Researcher: The target is a response regulatory domain-containing protein from Bradyrhizobium: MADGLSVFLVEDEALIRMMIADMVEELGHHVVAEADNVRDASAFAMTAQYDLAILDINLMGVYVDPVADLIERRGKPFLFATGYGPELLPSLLRRRPILRKPIAMDQLKAMIDSMFPERSAKVPS

The starting nanobody, numbered sequentially along its chain, is: QLQLVESGGGLVQAGGSMRLSCAASRNVDFALTGWHRQAPGKQRELVAKIFRGKPTYADSVKGRFTISRDNTKNTVYLQMNSLKVEDTAVYYCAAVPYEDLRAYWGQGTQVTVSS

Structure prediction before any mutation:
Amino acid sequence: MADGLSVFLVEDEALIRMMIADMVEELGHHVVAEADNVRDASAFAMTAQYDLAILDINLMGVYVDPVADLIERRGKPFLFATGYGPELLPSLLRRRPILRKPIAMDQLKAMIDSMFPERSAKVPS
Amino acid sequence: QLQLVESGGGLVQAGGSMRLSCAASRNVDFALTGWHRQAPGKQRELVAKIFRGKPTYADSVKGRFTISRDNTKNTVYLQMNSLKVEDTAVYYCAAVPYEDLRAYWGQGTQVTVSS
């Protein structure tokens, strides 16, 4: 039985944030917290109850590494979403899962399935 | 570059109806399209959207507003019925096409509901 994951989402572009939230819901998961800036993201990272975090790696020109560190200290899985070109990716890839933006439905599904293999034992409808 | 142009706004009495249109500059499929609004001194909020063919609405407009799309005219509509003074805002069309999955916003159209 694959009950939905609770997802914490950080993305500064309102329309893309809403579309990712819609993708998450369509995949059978639920967005339980959203942030569009580092301050709110840090607060939710520390206090919200979630199974997975999805973080835009460049939030209004500020790297979200400190937010990722807070999530990591809580032992929660997370992935980065990035629109950065190849010249920045090697340093950002170290020890962290990354999706390249723009994020398509199939790409998001595949990443979540790989991170939660027990929950993906059945093909979602 | 994809452009979105809203039209149909203006002044209307409370209880009245109005239809907004959003014309896209190219014929493209959208993963997401919708309407947001921003009242003076407030943050922009979702009004209605269509994601992969499924419409959803903000609670404040449910039952009064209807979003629809005419693929042959490359246009998204917002039918607004039973308008209230609190519906007064600048209404923005928004879309994410499948071809590039980038966010596009229109320039906005003013809707003013008078009592």

Modeller: Every structure and outcome here is a computed prediction, untested by experiment.

Researcher: Suppose the first trial changes the binder's alanine 95 to valine and tyrosine 104 to glycine. Is that an upgrade?

Modeller: No, a predicted downgrade, so the starting design remains the incumbent. Both CDR3 residues only graze target Leu15, yet the variant has no reliable placement. Such light contacts don't explain the loss.

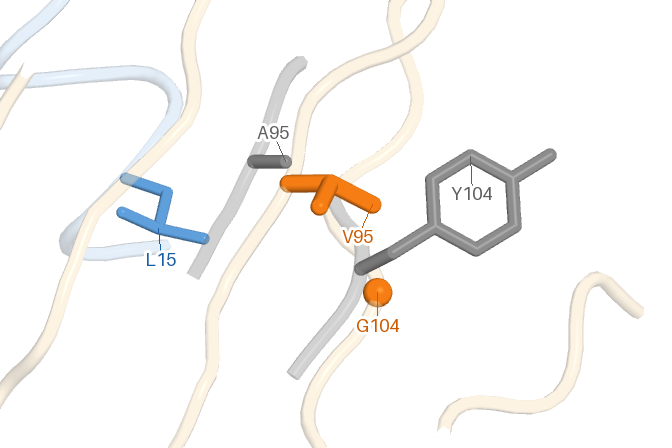
Alanine 95 to valine and tyrosine 104 to glycine near target Leu15, with old side chains gray, new ones orange and target residues blue. In every panel, a dashed line is a polar contact in that particular model; the text goes by what most predictions agree on, which may be fewer bonds.

Researcher: Does changing phenylalanine 51 to tyrosine and leucine 101 to methionine compromise binding?

Modeller: No, it's a predicted improvement, and both mutations carry forward. In CDR2, Tyr51 still lies against target Asp22, Met23 and Glu26 and adds a hydrogen bond to Glu26, though it and binder Arg52 lose target Met105. In CDR3, flexible Met101 keeps target Met19 and Pro102 while trading Ala104 for Ile103. Either mutation could be responsible.

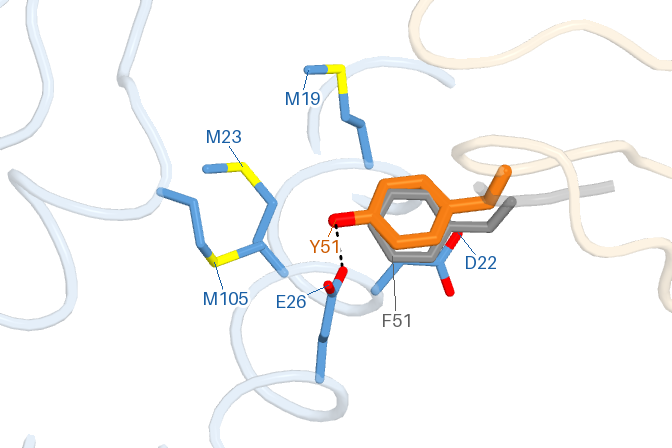
Phenylalanine 51 to tyrosine, beside target Asp22, Met23 and Glu26.

Researcher: Stronger or weaker: alanine 31 to phenylalanine, valine 96 to tryptophan, arginine 102 to phenylalanine and alanine 103 to methionine?

Modeller: Far weaker in the prediction, with no dependable pose. The incumbent's Ala31 meets target Met19, its Val96 meets Leu15, Ile16 and Met19, and its Ala103 meets Glu13, Leu15 and Ile16. Enlarging these close-fitting side chains probably crowds the target helix.

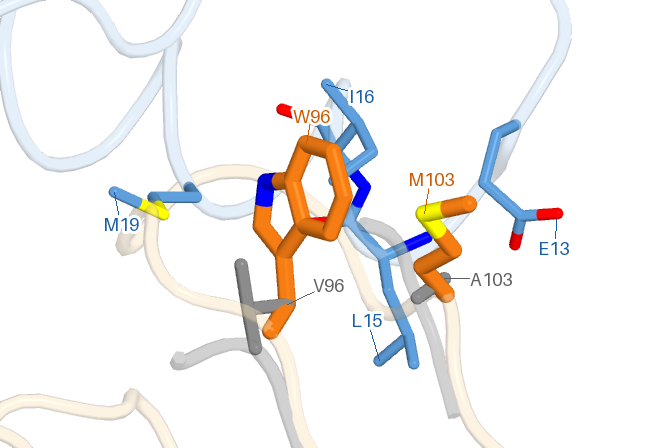
Alanine 103 to methionine and valine 96 to tryptophan, overlaid on the earlier pose near target Leu15 and Ile16.

Researcher: After lysine 49 to asparagine, tyrosine 51 to histidine, arginine 52 to tyrosine and alanine 103 to asparagine, does binding go down?

Modeller: Yes, predicted binding drops sharply, and the placement is uncertain. Binder Lys49 and Arg52 form salt bridges with target Asp22 and Glu26, respectively. Removing both positive charges plausibly hurts, though the other mutations may contribute.

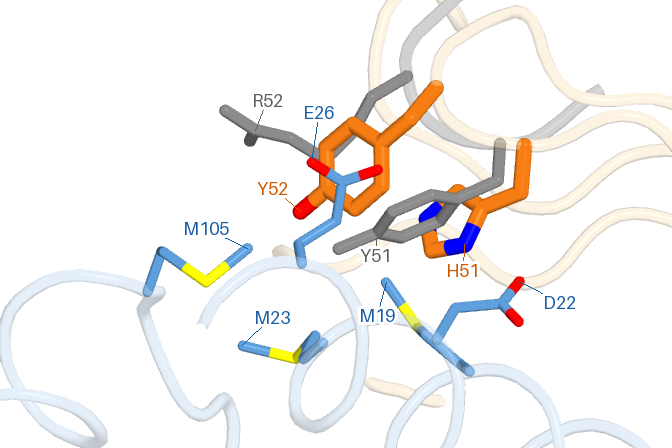
Tyrosine 51 to histidine and arginine 52 to tyrosine, near target Asp22 and Glu26.

Researcher: Would valine 28 to proline with tyrosine 98 to alanine be an upgrade?

Modeller: Yes, a predicted upgrade, and both are kept. Before and after, binder position 28 has no lasting target contact and 98 merely brushes target Pro102. Elsewhere, binder Met101 gains target Ile16, while binder Leu32 and Tyr51 lose packing against Met19 and Glu26, respectively. Proline may stiffen CDR1, but the contacts offer no clear explanation.

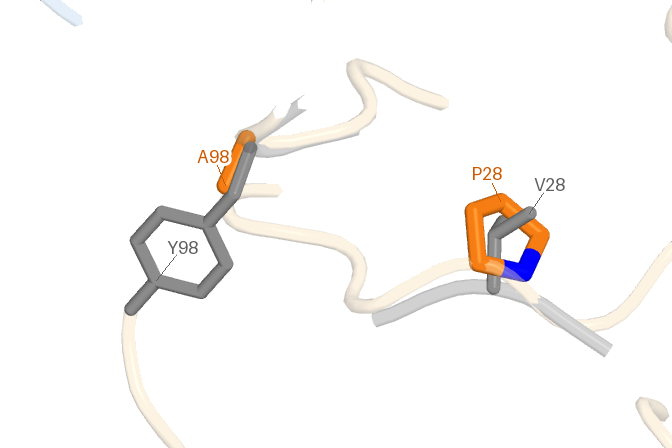
Tyrosine 98 to alanine and valine 28 to proline, with no target residue close enough to draw.

Researcher: Do lysine 49 to serine, tyrosine 51 to leucine, valine 96 to tryptophan and tyrosine 104 to phenylalanine compromise binding?

Modeller: Yes, severely as modelled, leaving no trustworthy pose. Serine cannot make the salt bridge to target Asp22, nor leucine the hydrogen bond to Glu26. Tryptophan may also overfill valine's place against the helix.

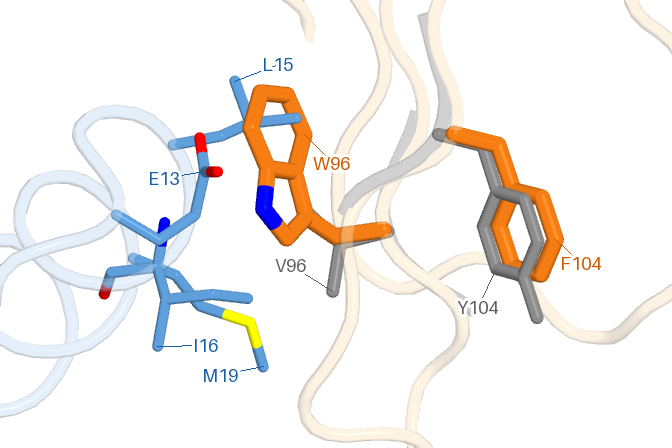
Valine 96 to tryptophan and tyrosine 104 to phenylalanine, overlaid on the earlier pose near target Leu15 and Met19.

Researcher: Pick the word for lysine 49 to asparagine with alanine 103 to methionine: stronger or weaker?

Modeller: Weaker, by a wide predicted margin, and no clear pose emerges. Binder Lys49 both rests against target Met18 and pairs with Asp22, a double role that short, neutral asparagine is unlikely to fill. Methionine may also be too long for alanine's spot beside target Leu15.

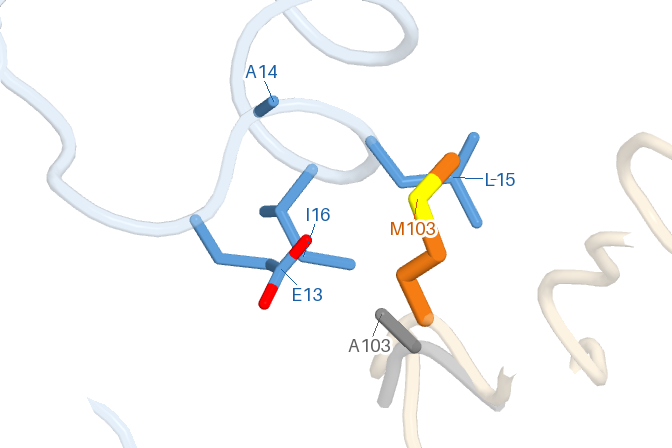
Alanine 103 to methionine, overlaid on the earlier pose near target Glu13, Leu15 and Ile16.

Researcher: Does binding fall after tyrosine 51 to arginine, arginine 52 to lysine, arginine 102 to lysine and alanine 103 to tryptophan?

Modeller: Yes, computed binding falls steeply, with the docking unresolved. The lysines preserve charge, so I suspect the other mutations more: binder position 51 loses its ring beside target Asp22, and 103 takes on great bulk where a methyl group already reaches the target.

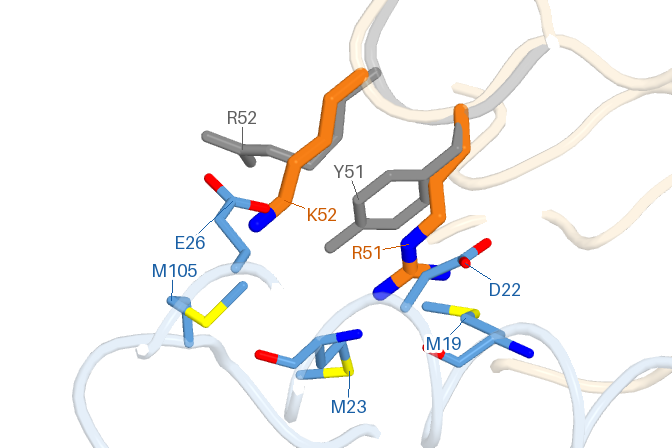
Tyrosine 51 to arginine and arginine 52 to lysine, overlaid on the earlier pose near target Asp22 and Glu26.

Researcher: Suppose we change tyrosine 51 to threonine and alanine 95 to arginine. An upgrade?

Modeller: No, a large predicted downgrade, without a convincing pose. Threonine is probably too short to reproduce tyrosine's hydrogen bond to target Glu26. Binder Ala95 hardly meets target Leu15, so arginine there might instead disturb the base of CDR3.

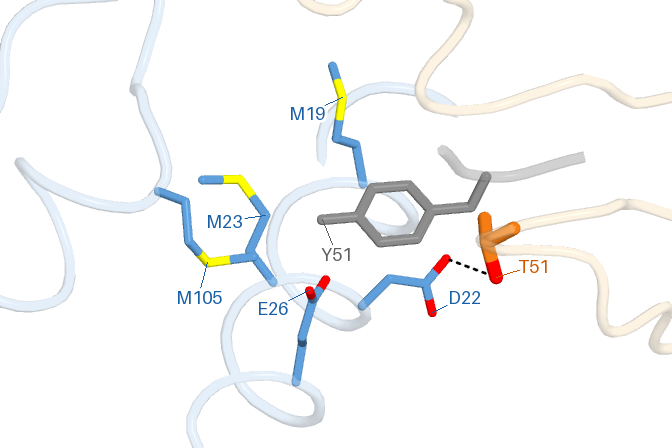
Tyrosine 51 to threonine, beside target Asp22, Met23 and Glu26.

Researcher: Is binding compromised by lysine 49 to leucine, tyrosine 51 to arginine, arginine 52 to histidine and alanine 95 to tyrosine?

Modeller: Yes, heavily in the prediction, and the variant cannot be placed reliably. The side chains that bridge to target Asp22 and Glu26 are both replaced, and a new positive charge at binder position 51 does not rescue the combination.

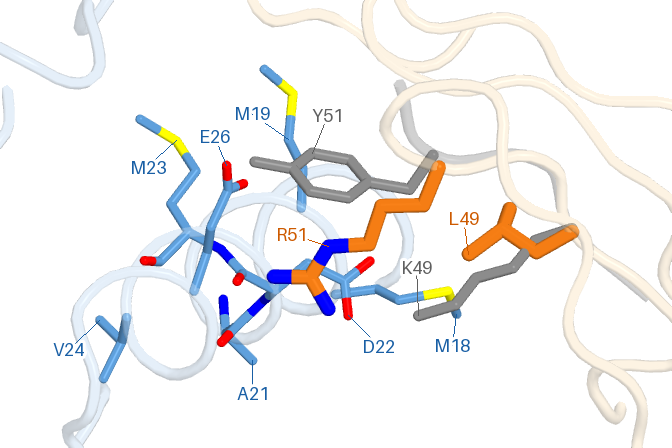
Tyrosine 51 to arginine and lysine 49 to leucine, overlaid on the earlier pose near target Met18, Asp22 and Glu26.

Researcher: Leucine 32 to tryptophan with alanine 103 to phenylalanine: stronger or weaker?

Modeller: Much weaker as computed, with no settled arrangement. In the incumbent, both residues press against target Leu15. Aromatic rings suit its greasy character, but probably need more room than it leaves.

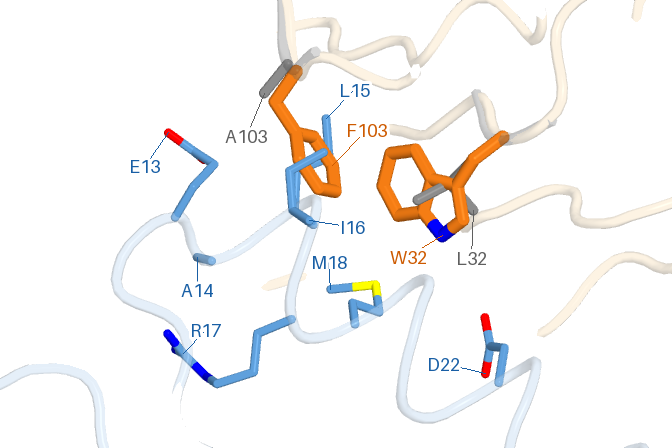
Alanine 103 to phenylalanine and leucine 32 to tryptophan, overlaid on the earlier pose near target Leu15 and Met18.

Researcher: After tyrosine 51 to phenylalanine, proline 55 to leucine, aspartate 100 to asparagine and arginine 102 to glutamate, does binding go down?

Modeller: No, predicted binding goes up, making this the incumbent. Phe51 gives up the hydrogen bond to target Glu26 but lies against Met19 and Met23 as well as Asp22, so the hydroxyl appears dispensable. Binder Leu32 regains target Met19, and binder Arg52 regains target Met105. The other three mutated positions still have little or no contact, though none can be excluded as a cause.

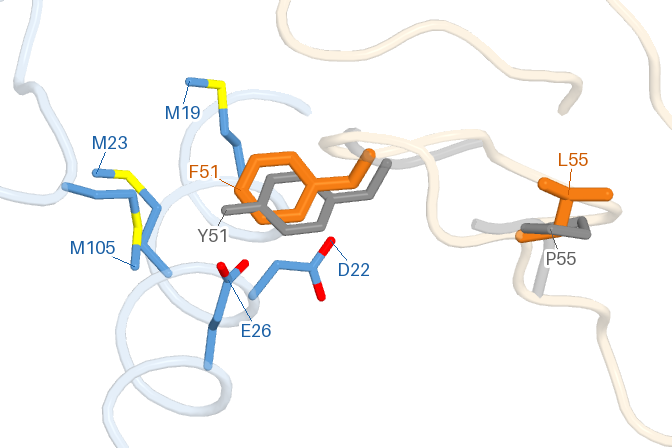
Tyrosine 51 to phenylalanine and proline 55 to leucine, with target Met19, Asp22 and Met23.

Researcher: Would glutamate 99 to isoleucine and asparagine 100 to tyrosine be an upgrade?

Modeller: No, a predicted downgrade. Old and new residues alike only skim target Pro102. The added hydrophobic surface finds nothing more to pack against, but the contacts leave the decline unexplained.

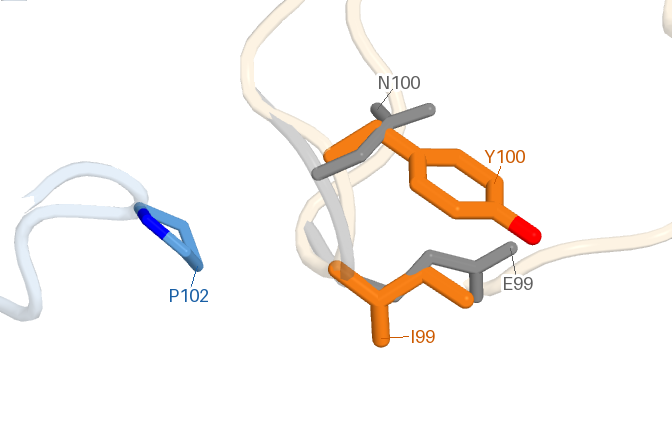
Glutamate 99 to isoleucine and asparagine 100 to tyrosine, near target Pro102.

Researcher: Does alanine 98 to glycine with glutamate 99 to leucine compromise binding?

Modeller: Yes, modelled binding suffers. Both positions still just brush target Pro102, but the binder's framework Trp105 loses its hydrogen bond to target Glu13. Glycine may loosen CDR3, although this trial, like the previous one, also removes binder Glu99.

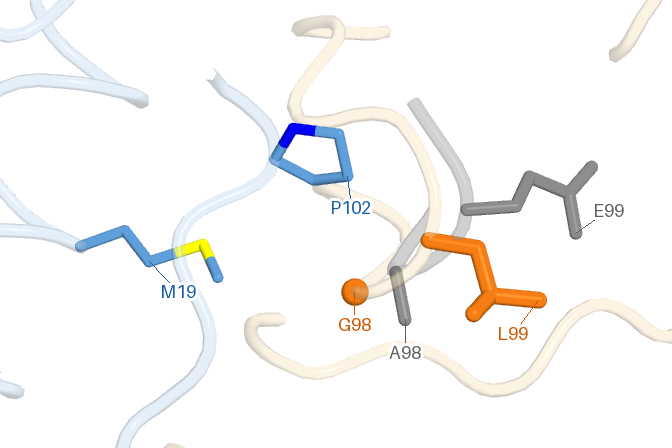
Alanine 98 to glycine and glutamate 99 to leucine, with target Met19 and Pro102.

Researcher: Stronger or weaker after leucine 32 to valine and valine 96 to tryptophan?

Modeller: Far weaker by prediction, with no credible pose. Both original residues contact target Leu15 and Met19. Shrinking one apparently fails to compensate for enlarging the other. Every variant with Trp96 fares badly, though that mutation never appears alone.

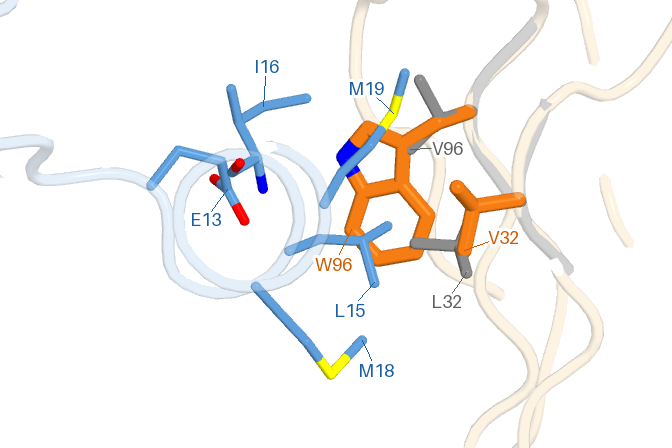
Valine 96 to tryptophan and leucine 32 to valine, overlaid on the earlier pose near target Leu15 and Met19.

Researcher: Does binding drop with leucine 32 to phenylalanine and lysine 49 to glutamate?

Modeller: Yes, it is expected to drop greatly, and the pose is undetermined. Glutamate would face target Asp22 with a like charge, probably turning a salt bridge into repulsion. Phenylalanine may also crowd target Leu15 and Met19.

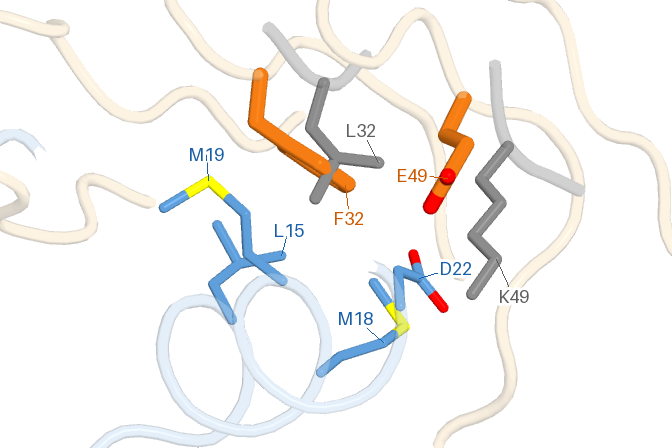
Leucine 32 to phenylalanine and lysine 49 to glutamate, near target Leu15, Met19 and Asp22.

Researcher: Which design is best overall?

Modeller: The one from the twelfth trial, with a confidently modelled interface and far better predicted binding than the start: QLQLVESGGGLVQAGGSMRLSCAASRNPDFALTGWHRQAPGKQRELVAKIFRGKLTYADSVKGRFTISRDNTKNTVYLQMNSLKVEDTAVYYCAAVPAENMEAYWGQGTQVTVSS

It carries Pro28, Leu55, Ala98, Asn100, Met101 and Glu102, with position 51 back to phenylalanine.

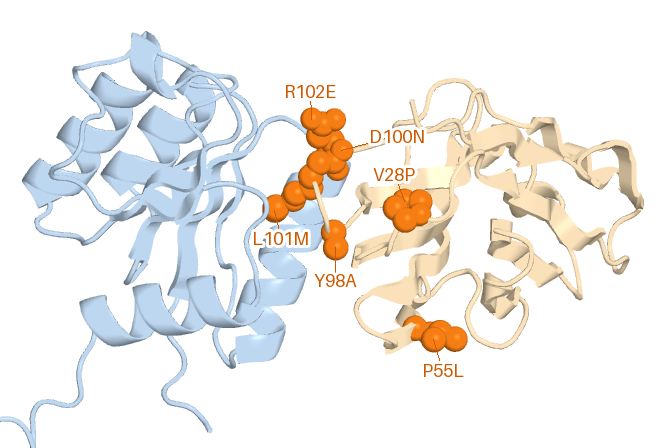
The final complex, target pale blue and binder pale orange, with side chains that differ from the start as orange spheres.

Researcher: What does this target want from a binder?

Modeller: The predictions favor modestly sized hydrophobic side chains against target Leu15, Ile16 and Met19, supplied by binder Ala31, Leu32, Ala94, Val96 and Ala103. The binder's flexible Met101 spans from that helix to the target loop around Pro102, while its Leu46 covers target Met18 and its Trp105 hydrogen bonds to target Glu13.

They also favor positive Lys49 and Arg52 on the binder opposite target Asp22 and Glu26, with phenylalanine or tyrosine at 51. Avoid removing those charges, adding bulk at binder positions 32, 95, 96 or 103, or making 99 hydrophobic. Because every trial combines mutations, each of these preferences remains an inference.